# Side-chain changes in a minibinder for RsfS

The target is ribosomal silencing factor RsfS from Eubacteriales.

Target sequence: MKKDLLRIVQKVVHCIDDKSGTNIVALDLGGVTSICDYFVIASASSSRQVKAIVDELEDRLLLEDIKLIHKEGYDSARWVLLDYGDIIIHIFHNEDRMFYNLEGIWKDANKVSIDINNQLE

Starting binder sequence: SLRREKARVVQKYRDKEDEILAQIDREGAELGKSAEAVAARKRETRKAFQELYNMVDRKFAVAFARAQQ

Modelled complex:
């Protein structure tokens, strides 16, 4: 159900935040495209941090029995795509995040409210 | 149809790629960057967008397979 997907999106956001990821955006693409229901996009300050975030995401989602379908870009760790089916996650090095501005492609999508310890988005 | 939906998604990414390539040209002219620096950045951009086109192909391949069930 969509409620379960949103709970998983919040877990993804919390995981990225726990690993000091920044500029975390979640977009609701349901009804906008059939590629997925949610995009999660975030930034990291170094390739090491990108890998750390990706590794933690994979570990936590595996514990939830959520299957990774495809991973791309991990070796260079400048832009890593994680395809979980209904949820697509993009983890960028800061420079590449600003350069590509992927969320601008989906500006018609509604932003998901993100519950991070410091503030709501 | 699924084919039309795929074409729309691909076009969104192609439009963004074109926008970025044009921005690289404009910034290069404004900042006096060498032709080689501009070309290198454009090559990097095209390479990155190919990853997105590959993802779209995979997603719609699955959708096409399901539609035949």
């Amino acid at each position: 159900m969509k409620k379960d997907l949103l709970r998983i999106v919040q877990k993804v956001v919390h995981c990225i935040d726990d690993k000091s990821g920044t500029n975390i955006v979640a977009l609701d693409l349901g009804g906008v495209t059939s590629i997925c229901d949610y995009f999660v996009i975030a930034s990291a300050s170094s390739s090491r941090q990108v890998k750390a975030i990706v590794d933690e995401l994979e570990d936590r989602l595996l514990l939830e029995d959520i299957k990774l379908i495809h991973k791309e870009g991990y070796d260079s760790a400048r832009w890593v795509l994680l395809d979980y089916g209904d949820i697509i996650i993009h983890i960028f090095h800061n420079e590449d995040r600003m350069f590509y501005n992927l969320e601008g492609i989906w500006k018609d999508a509604n932003k998901v409210s993100i519950d991070i310890n410091n503030q709501l988005e | 149809s699924l084919r039309r939906e795929k074409a729309r998604v691909v076009q969104k990414y192609r439009d963004k790629e074109d926008e970025i390539l044009a921005q690289i040209d404009r910034e290069g002219a404004e900042l006096g960057k060498s032709a080689e620096a501009v070309a290198a950045r454009k090559r990097e951009t095209r390479k990155a967008f190919q990853e997105l086109y590959n993802m779209v192909d995979r997603k719609f391949a699955v959708a096409f397979a399901r539609a035949q069930q």

Nothing here rests on measurement: every structure and outcome is a computed prediction.

## Arg58Pro

The design carrying Arg58Pro is predicted to bind far more weakly than its parent, the starting sequence. Arg58, in the binder's second helix, lies against the target's His70 and hydrogen-bonds to it. With proline, the binder cannot be placed reliably on the target, perhaps because proline distorts the helix.

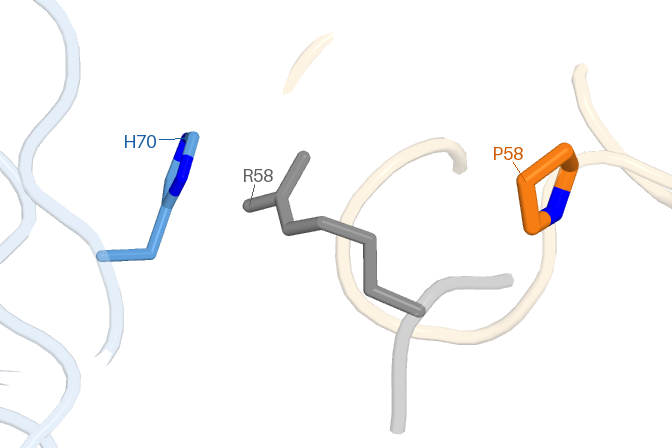
Arg58Pro, overlaid on the parent's pose, with the old side chain gray, the new one orange and target His70 blue. These views use one predicted model apiece and draw its polar contacts as dashes; the text goes by what most predictions agree on, which may be fewer bonds.

## Glu51Val

With Glu51Val, the binder is expected to hold the target more tightly. Glu51, in the second helix, puts a negative charge beside the target's Glu72. Valine keeps the contact and presumably relieves the repulsion. Elsewhere, binder Lys12 gains a salt bridge to target Asp108, and binder Phe60 meets target Ser34. This design becomes the parent sequence.

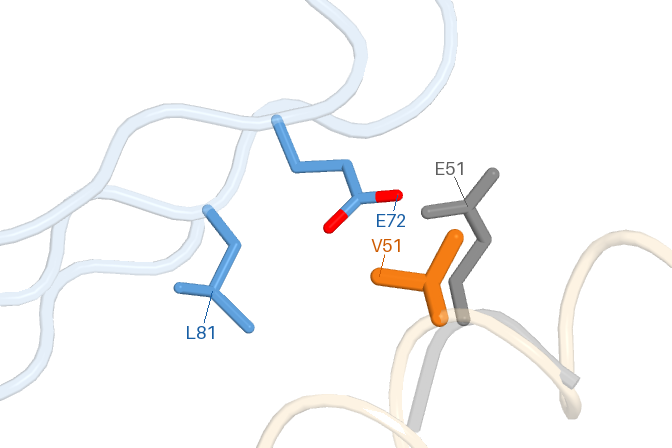
Glu51Val with target Glu72 and Leu81.

## Glu44Asp and Leu52Tyr

Introducing Glu44Asp and Leu52Tyr into the second helix lowers predicted affinity. Either acid at position 44 only grazes target Tyr100, and tyrosine at 52 rests on target Trp79 as leucine does. Contacts form with target Leu102 and Glu72, while the Lys12 bridge and Phe60 contact disappear. Tyrosine may be too bulky here, but neither change is tested alone.

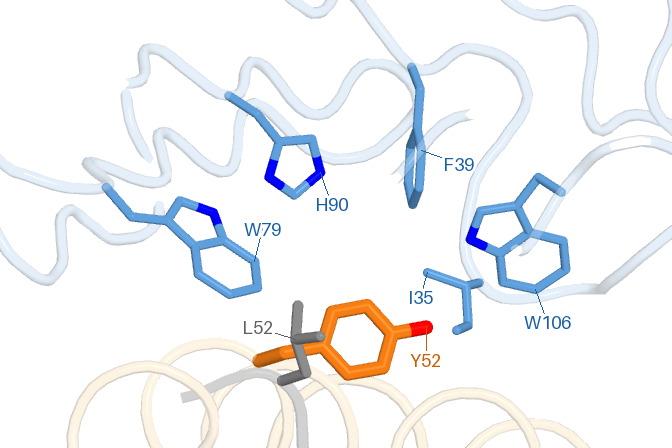
Leu52Tyr with target Ile35, Phe39, Trp79, His90 and Trp106.

## Val9Tyr and Lys59Arg

Relative to the parent sequence, Val9Tyr with Lys59Arg makes the modelled interaction much weaker. In the first helix, Val9 touches target Ile35 and Trp106; tyrosine trades Ile35 for target Thr33 and a hydrogen bond to the Val32 backbone. In the second helix, arginine preserves lysine's links to target Ile35, Asp83 and Gly85 and adds a backbone hydrogen bond. The large ring may fit poorly, though either change could be responsible.

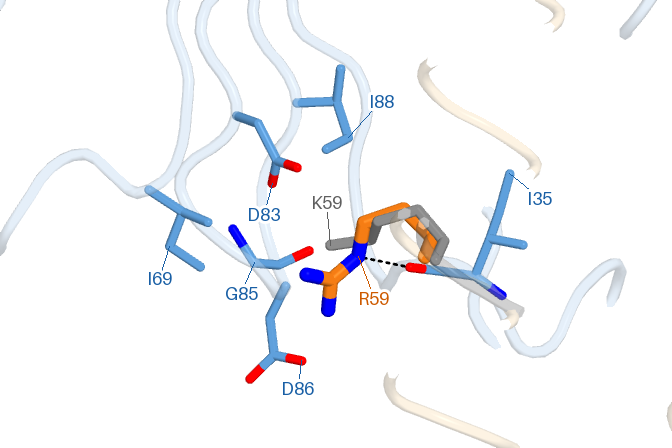
Lys59Arg with target residues including Ile35, Asp83 and Gly85.

## Val56Met

Taken on its own, Val56Met appears to disfavor binding in the prediction. This second-helix valine scarcely reaches target Ile35, whereas methionine presses against it, and binder Phe60 moves from target Ser34 to Ile35. The longer side chain may crowd the site.

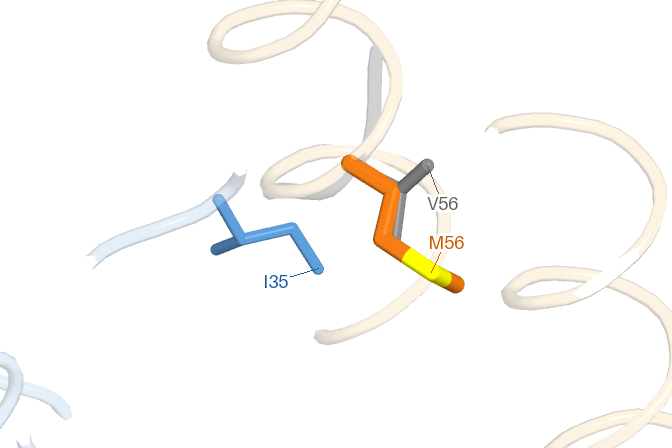
Val56Met with target Ile35.

## Arg58Ala

The Arg58Ala design is computed to bind more weakly than the parent sequence. Alanine gives up arginine's contact with target His70, and the binder's Lys12 bridge and Phe60 contact also lapse. Since alanine suits helices, the arginine side chain itself probably contributes.

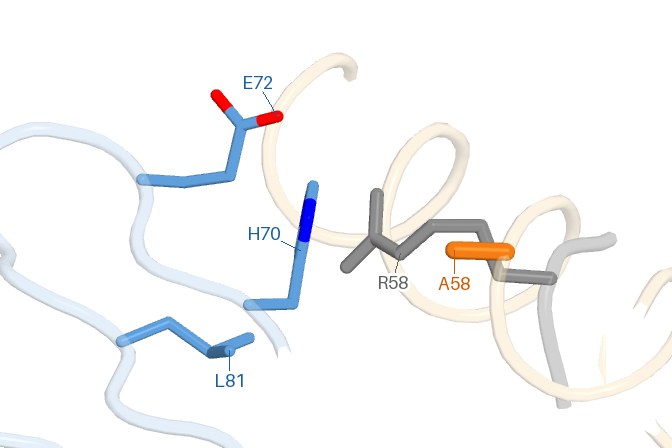
Arg58Ala with target His70, Glu72 and Leu81.

## Ile20Leu

With Ile20Leu, the binder is predicted to grip the target far more tightly. Both isomers reach from the first helix to target Phe99 and Tyr100, so the contacts alone do not explain the gain. Leucine branches farther from the backbone, which may suit both the helix and these rings. This design is the new parent sequence.

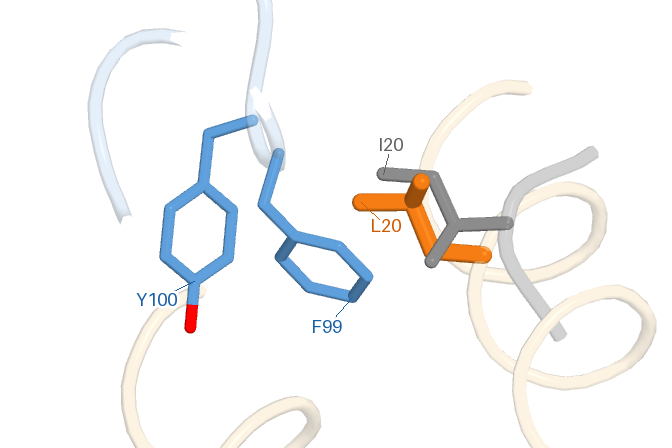
Ile20Leu with target Phe99 and Tyr100.

## Phe49Val

Introducing Phe49Val sharply lowers computed affinity. Both side chains touch target Tyr100 from the second helix, but valine offers less nonpolar surface and is a poorer helix former, either of which could explain the loss. New contacts from binder Lys12, Lys16 and Thr45 do not compensate.

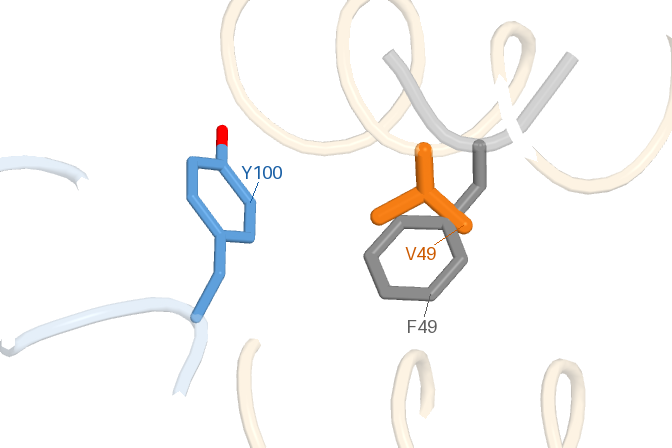
Phe49Val with target Tyr100.

## Val9Ile and Tyr13Phe

Compared with the parent sequence, Val9Ile and Tyr13Phe, both in the first helix, weaken the predicted interaction. Isoleucine keeps target Ile35 but exchanges Trp106 for Thr33. Phenylalanine still lies against target Ile105 and Trp106, but loses tyrosine's hydrogen bond to the latter. Both changes loosen the hold on Trp106, a plausible cause, although their shares are unknown.

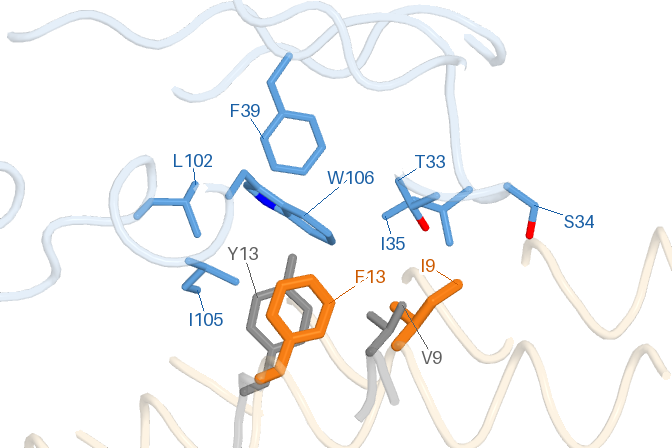
Val9Ile and Tyr13Phe with target residues including Thr33, Ile35, Ile105 and Trp106.

## Met55Leu and Ala63Leu

Taken together, Met55Leu and Ala63Leu appear to favor binding in the model. Both lie in the second helix. Leu55 retains methionine's contact with target Ile88 but not with Leu81. Ala63 has no lasting partner, whereas Leu63 reaches target Ser34 in place of binder Phe60. That new packing may help, but the credit belongs to the pair, and both changes enter the parent sequence.

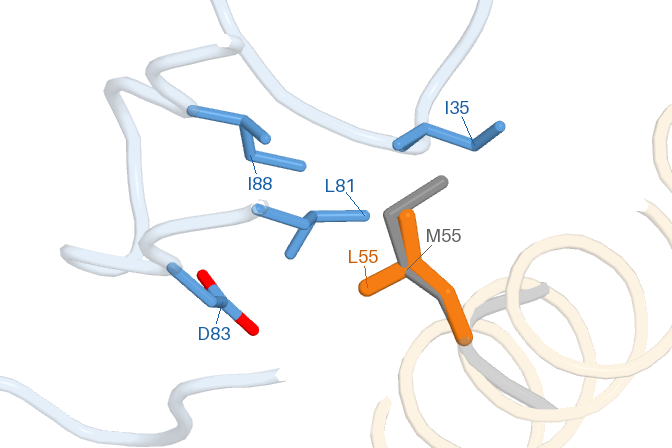
Met55Leu with target Ile35, Leu81, Asp83 and Ile88.

## Arg58Pro in the current parent sequence

In this background, the Arg58Pro design is predicted to bind far more weakly than its parent. Arginine here touches target His70 and forms a salt bridge with target Asp83. Proline does neither, and binder Lys59 loses its contact with target Ile35. Lacking a backbone amide hydrogen, proline probably disturbs the helix as well.

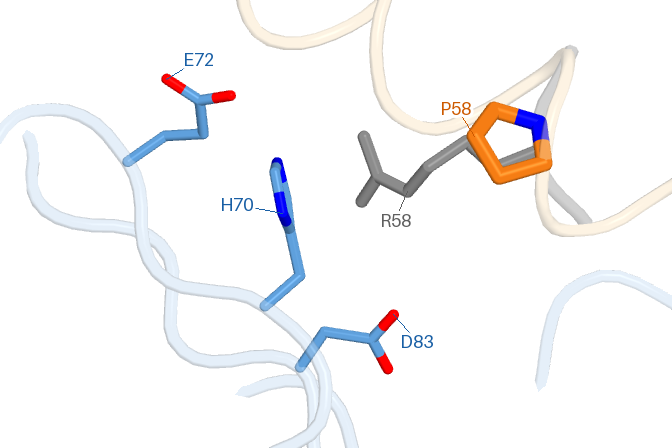
Arg58Pro with target His70, Glu72 and Asp83.

## Leu20Phe

With Leu20Phe, the binder is expected to hold the target much less tightly. Leucine sits against target Phe99 and Tyr100, while phenylalanine leaves both for Ile105. The rigid ring seems not to fit leucine's space, suggesting that shape matters here as well as hydrophobicity.

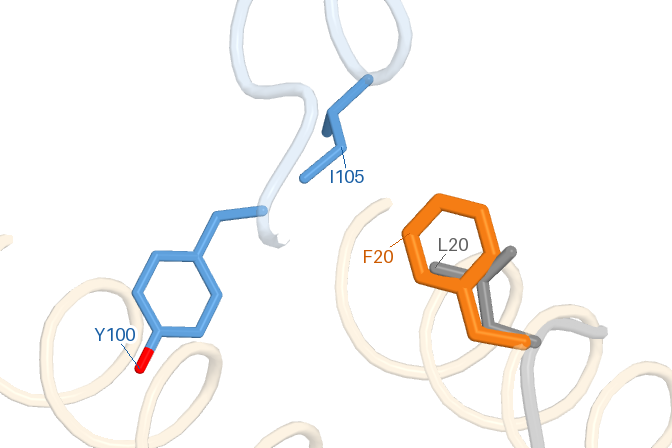
Leu20Phe, with the parent overlaid on the new pose, beside target Tyr100 and Ile105.

## Arg41Met

Introducing Arg41Met leaves predicted affinity about the same. Arginine, in the second helix, leans on target Phe99, whereas methionine finds no consistent partner. This contact therefore seems dispensable.

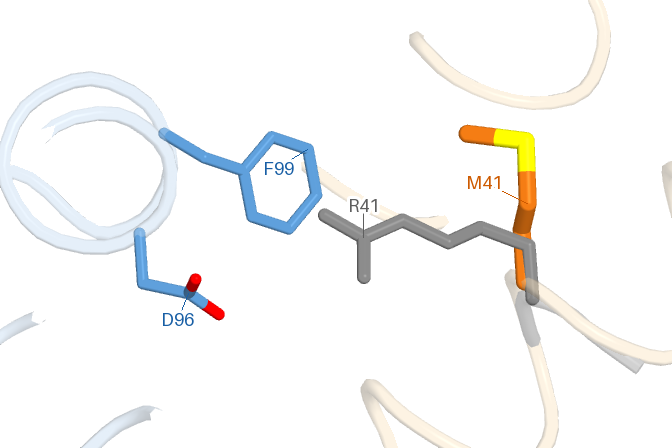
Arg41Met with target Asp96 and Phe99.

## Leu20Arg

Relative to the parent sequence, Leu20Arg makes the computed interaction far weaker. Arginine touches target Phe99 and hydrogen-bonds to its backbone, but loses Tyr100. The binder's Lys12 bridge and Arg41 contact also vanish. The hydrogen bond probably cannot repay the cost of putting a charge where nonpolar packing is favored.

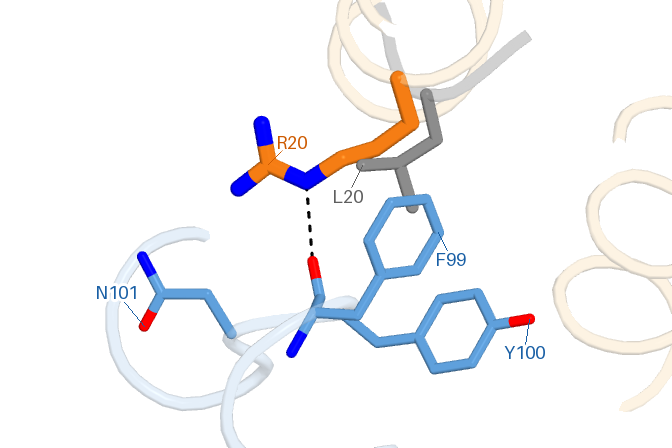
Leu20Arg with target Phe99, Tyr100 and Asn101.

## Lys16Gly and Arg41Lys

As a pair, Lys16Gly and Arg41Lys appear neutral for predicted binding. In the first helix, glycine all but loses lysine's contact with target Ile105, which binder Phe49 now touches, perhaps in compensation. Lys41 meets target Phe99 as arginine does. The parent sequence is retained.

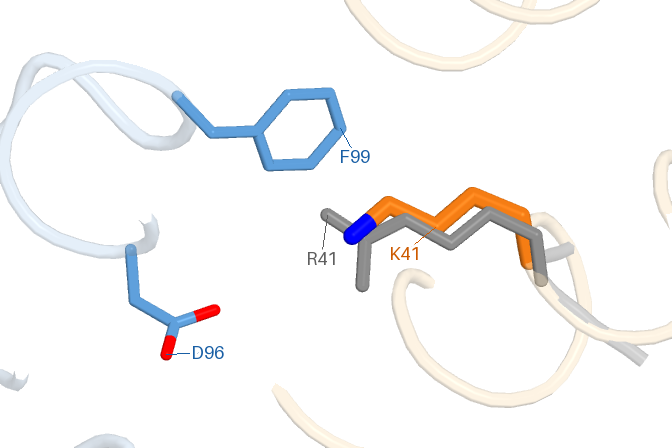
Arg41Lys in the paired design, with target Asp96 and Phe99.

## Arg41Lys

The design with Arg41Lys alone is predicted to bind about as strongly as the parent sequence. Lysine preserves both the positive charge and the contact with target Phe99. This suggests that Lys16Gly also has little effect in the preceding pair.

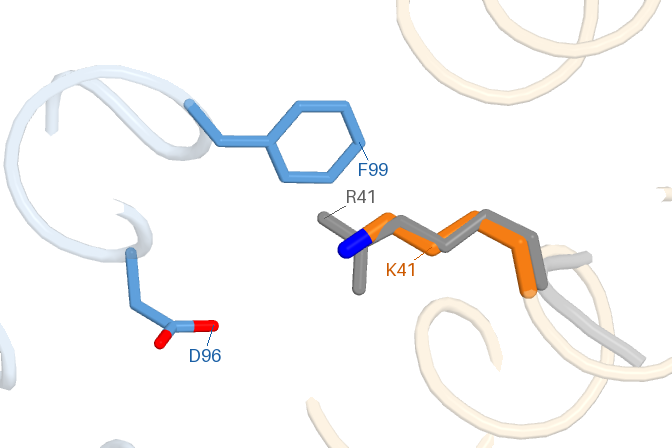
Arg41Lys alone, with target Asp96 and Phe99.

## Lys12Met

With Lys12Met, the binder is expected to bind much as before. In the first helix, lysine lies along target Trp106 and pairs with Asp108. Methionine loses the salt bridge, keeps Trp106 and adds target Ile105. Either the added packing offsets the loss or the bridge contributes little. The change is not carried forward.

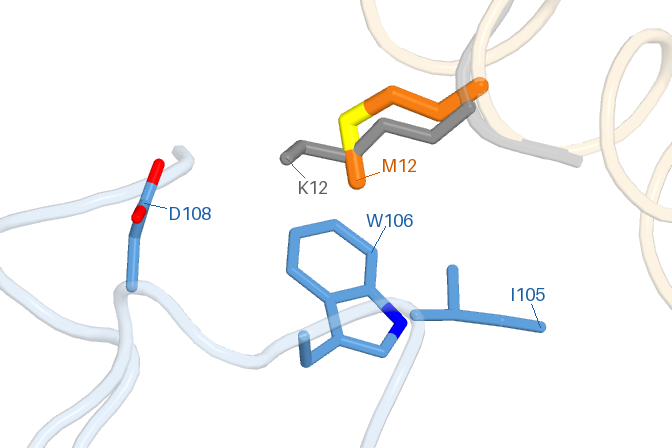
Lys12Met with target Ile105, Trp106 and Asp108.

## The best design

The best design combines Ile20Leu, Glu51Val, Met55Leu and Ala63Leu. It is predicted to bind far better than the starting sequence, and its interface is modelled with confidence.

Final binder sequence: SLRREKARVVQKYRDKEDELLAQIDREGAELGKSAEAVAARKRETRKAFQVLYNLVDRKFAVLFARAQQ

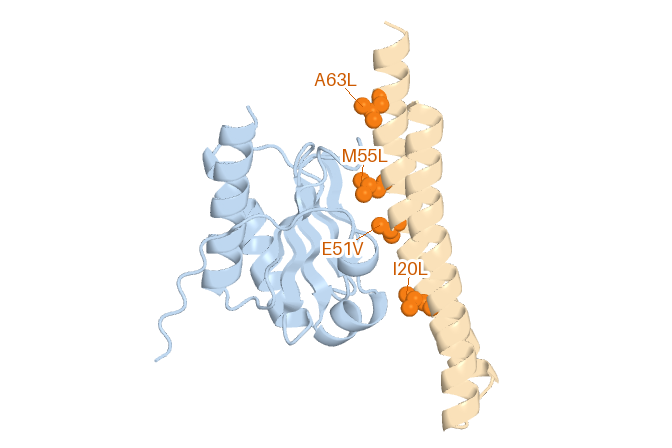
The final complex, with the target pale blue, the binder pale orange and the side chains that differ from the start as orange spheres.

## What RsfS wants from a binder

The predictions favor well-fitted nonpolar side chains against the target's Phe99 and Tyr100. Binder position 20 does best with leucine, well ahead of isoleucine, phenylalanine or arginine, and position 49 strongly prefers phenylalanine to valine. Around target Trp106, they favor the binder's compact Val9 together with its hydrogen-bonding Tyr13.

Along the second helix, they favor uncharged Val51 beside target Glu72, Arg58 against target His70, and the Leu55 and Leu63 pair against target Ile88 and Ser34. Binder Leu52 on target Trp79 and binder Lys59 at target Asp83 are retained, though neither is varied alone. Binder positions 12, 16 and 41 tolerate the replacements tried.

The predictions argue against proline at 58, a negative charge at 51, methionine at 56 and, less certainly, tyrosine at 9 or 52. An added contact is not enough in itself, since several designs gain hydrogen bonds or packing and still lose predicted affinity.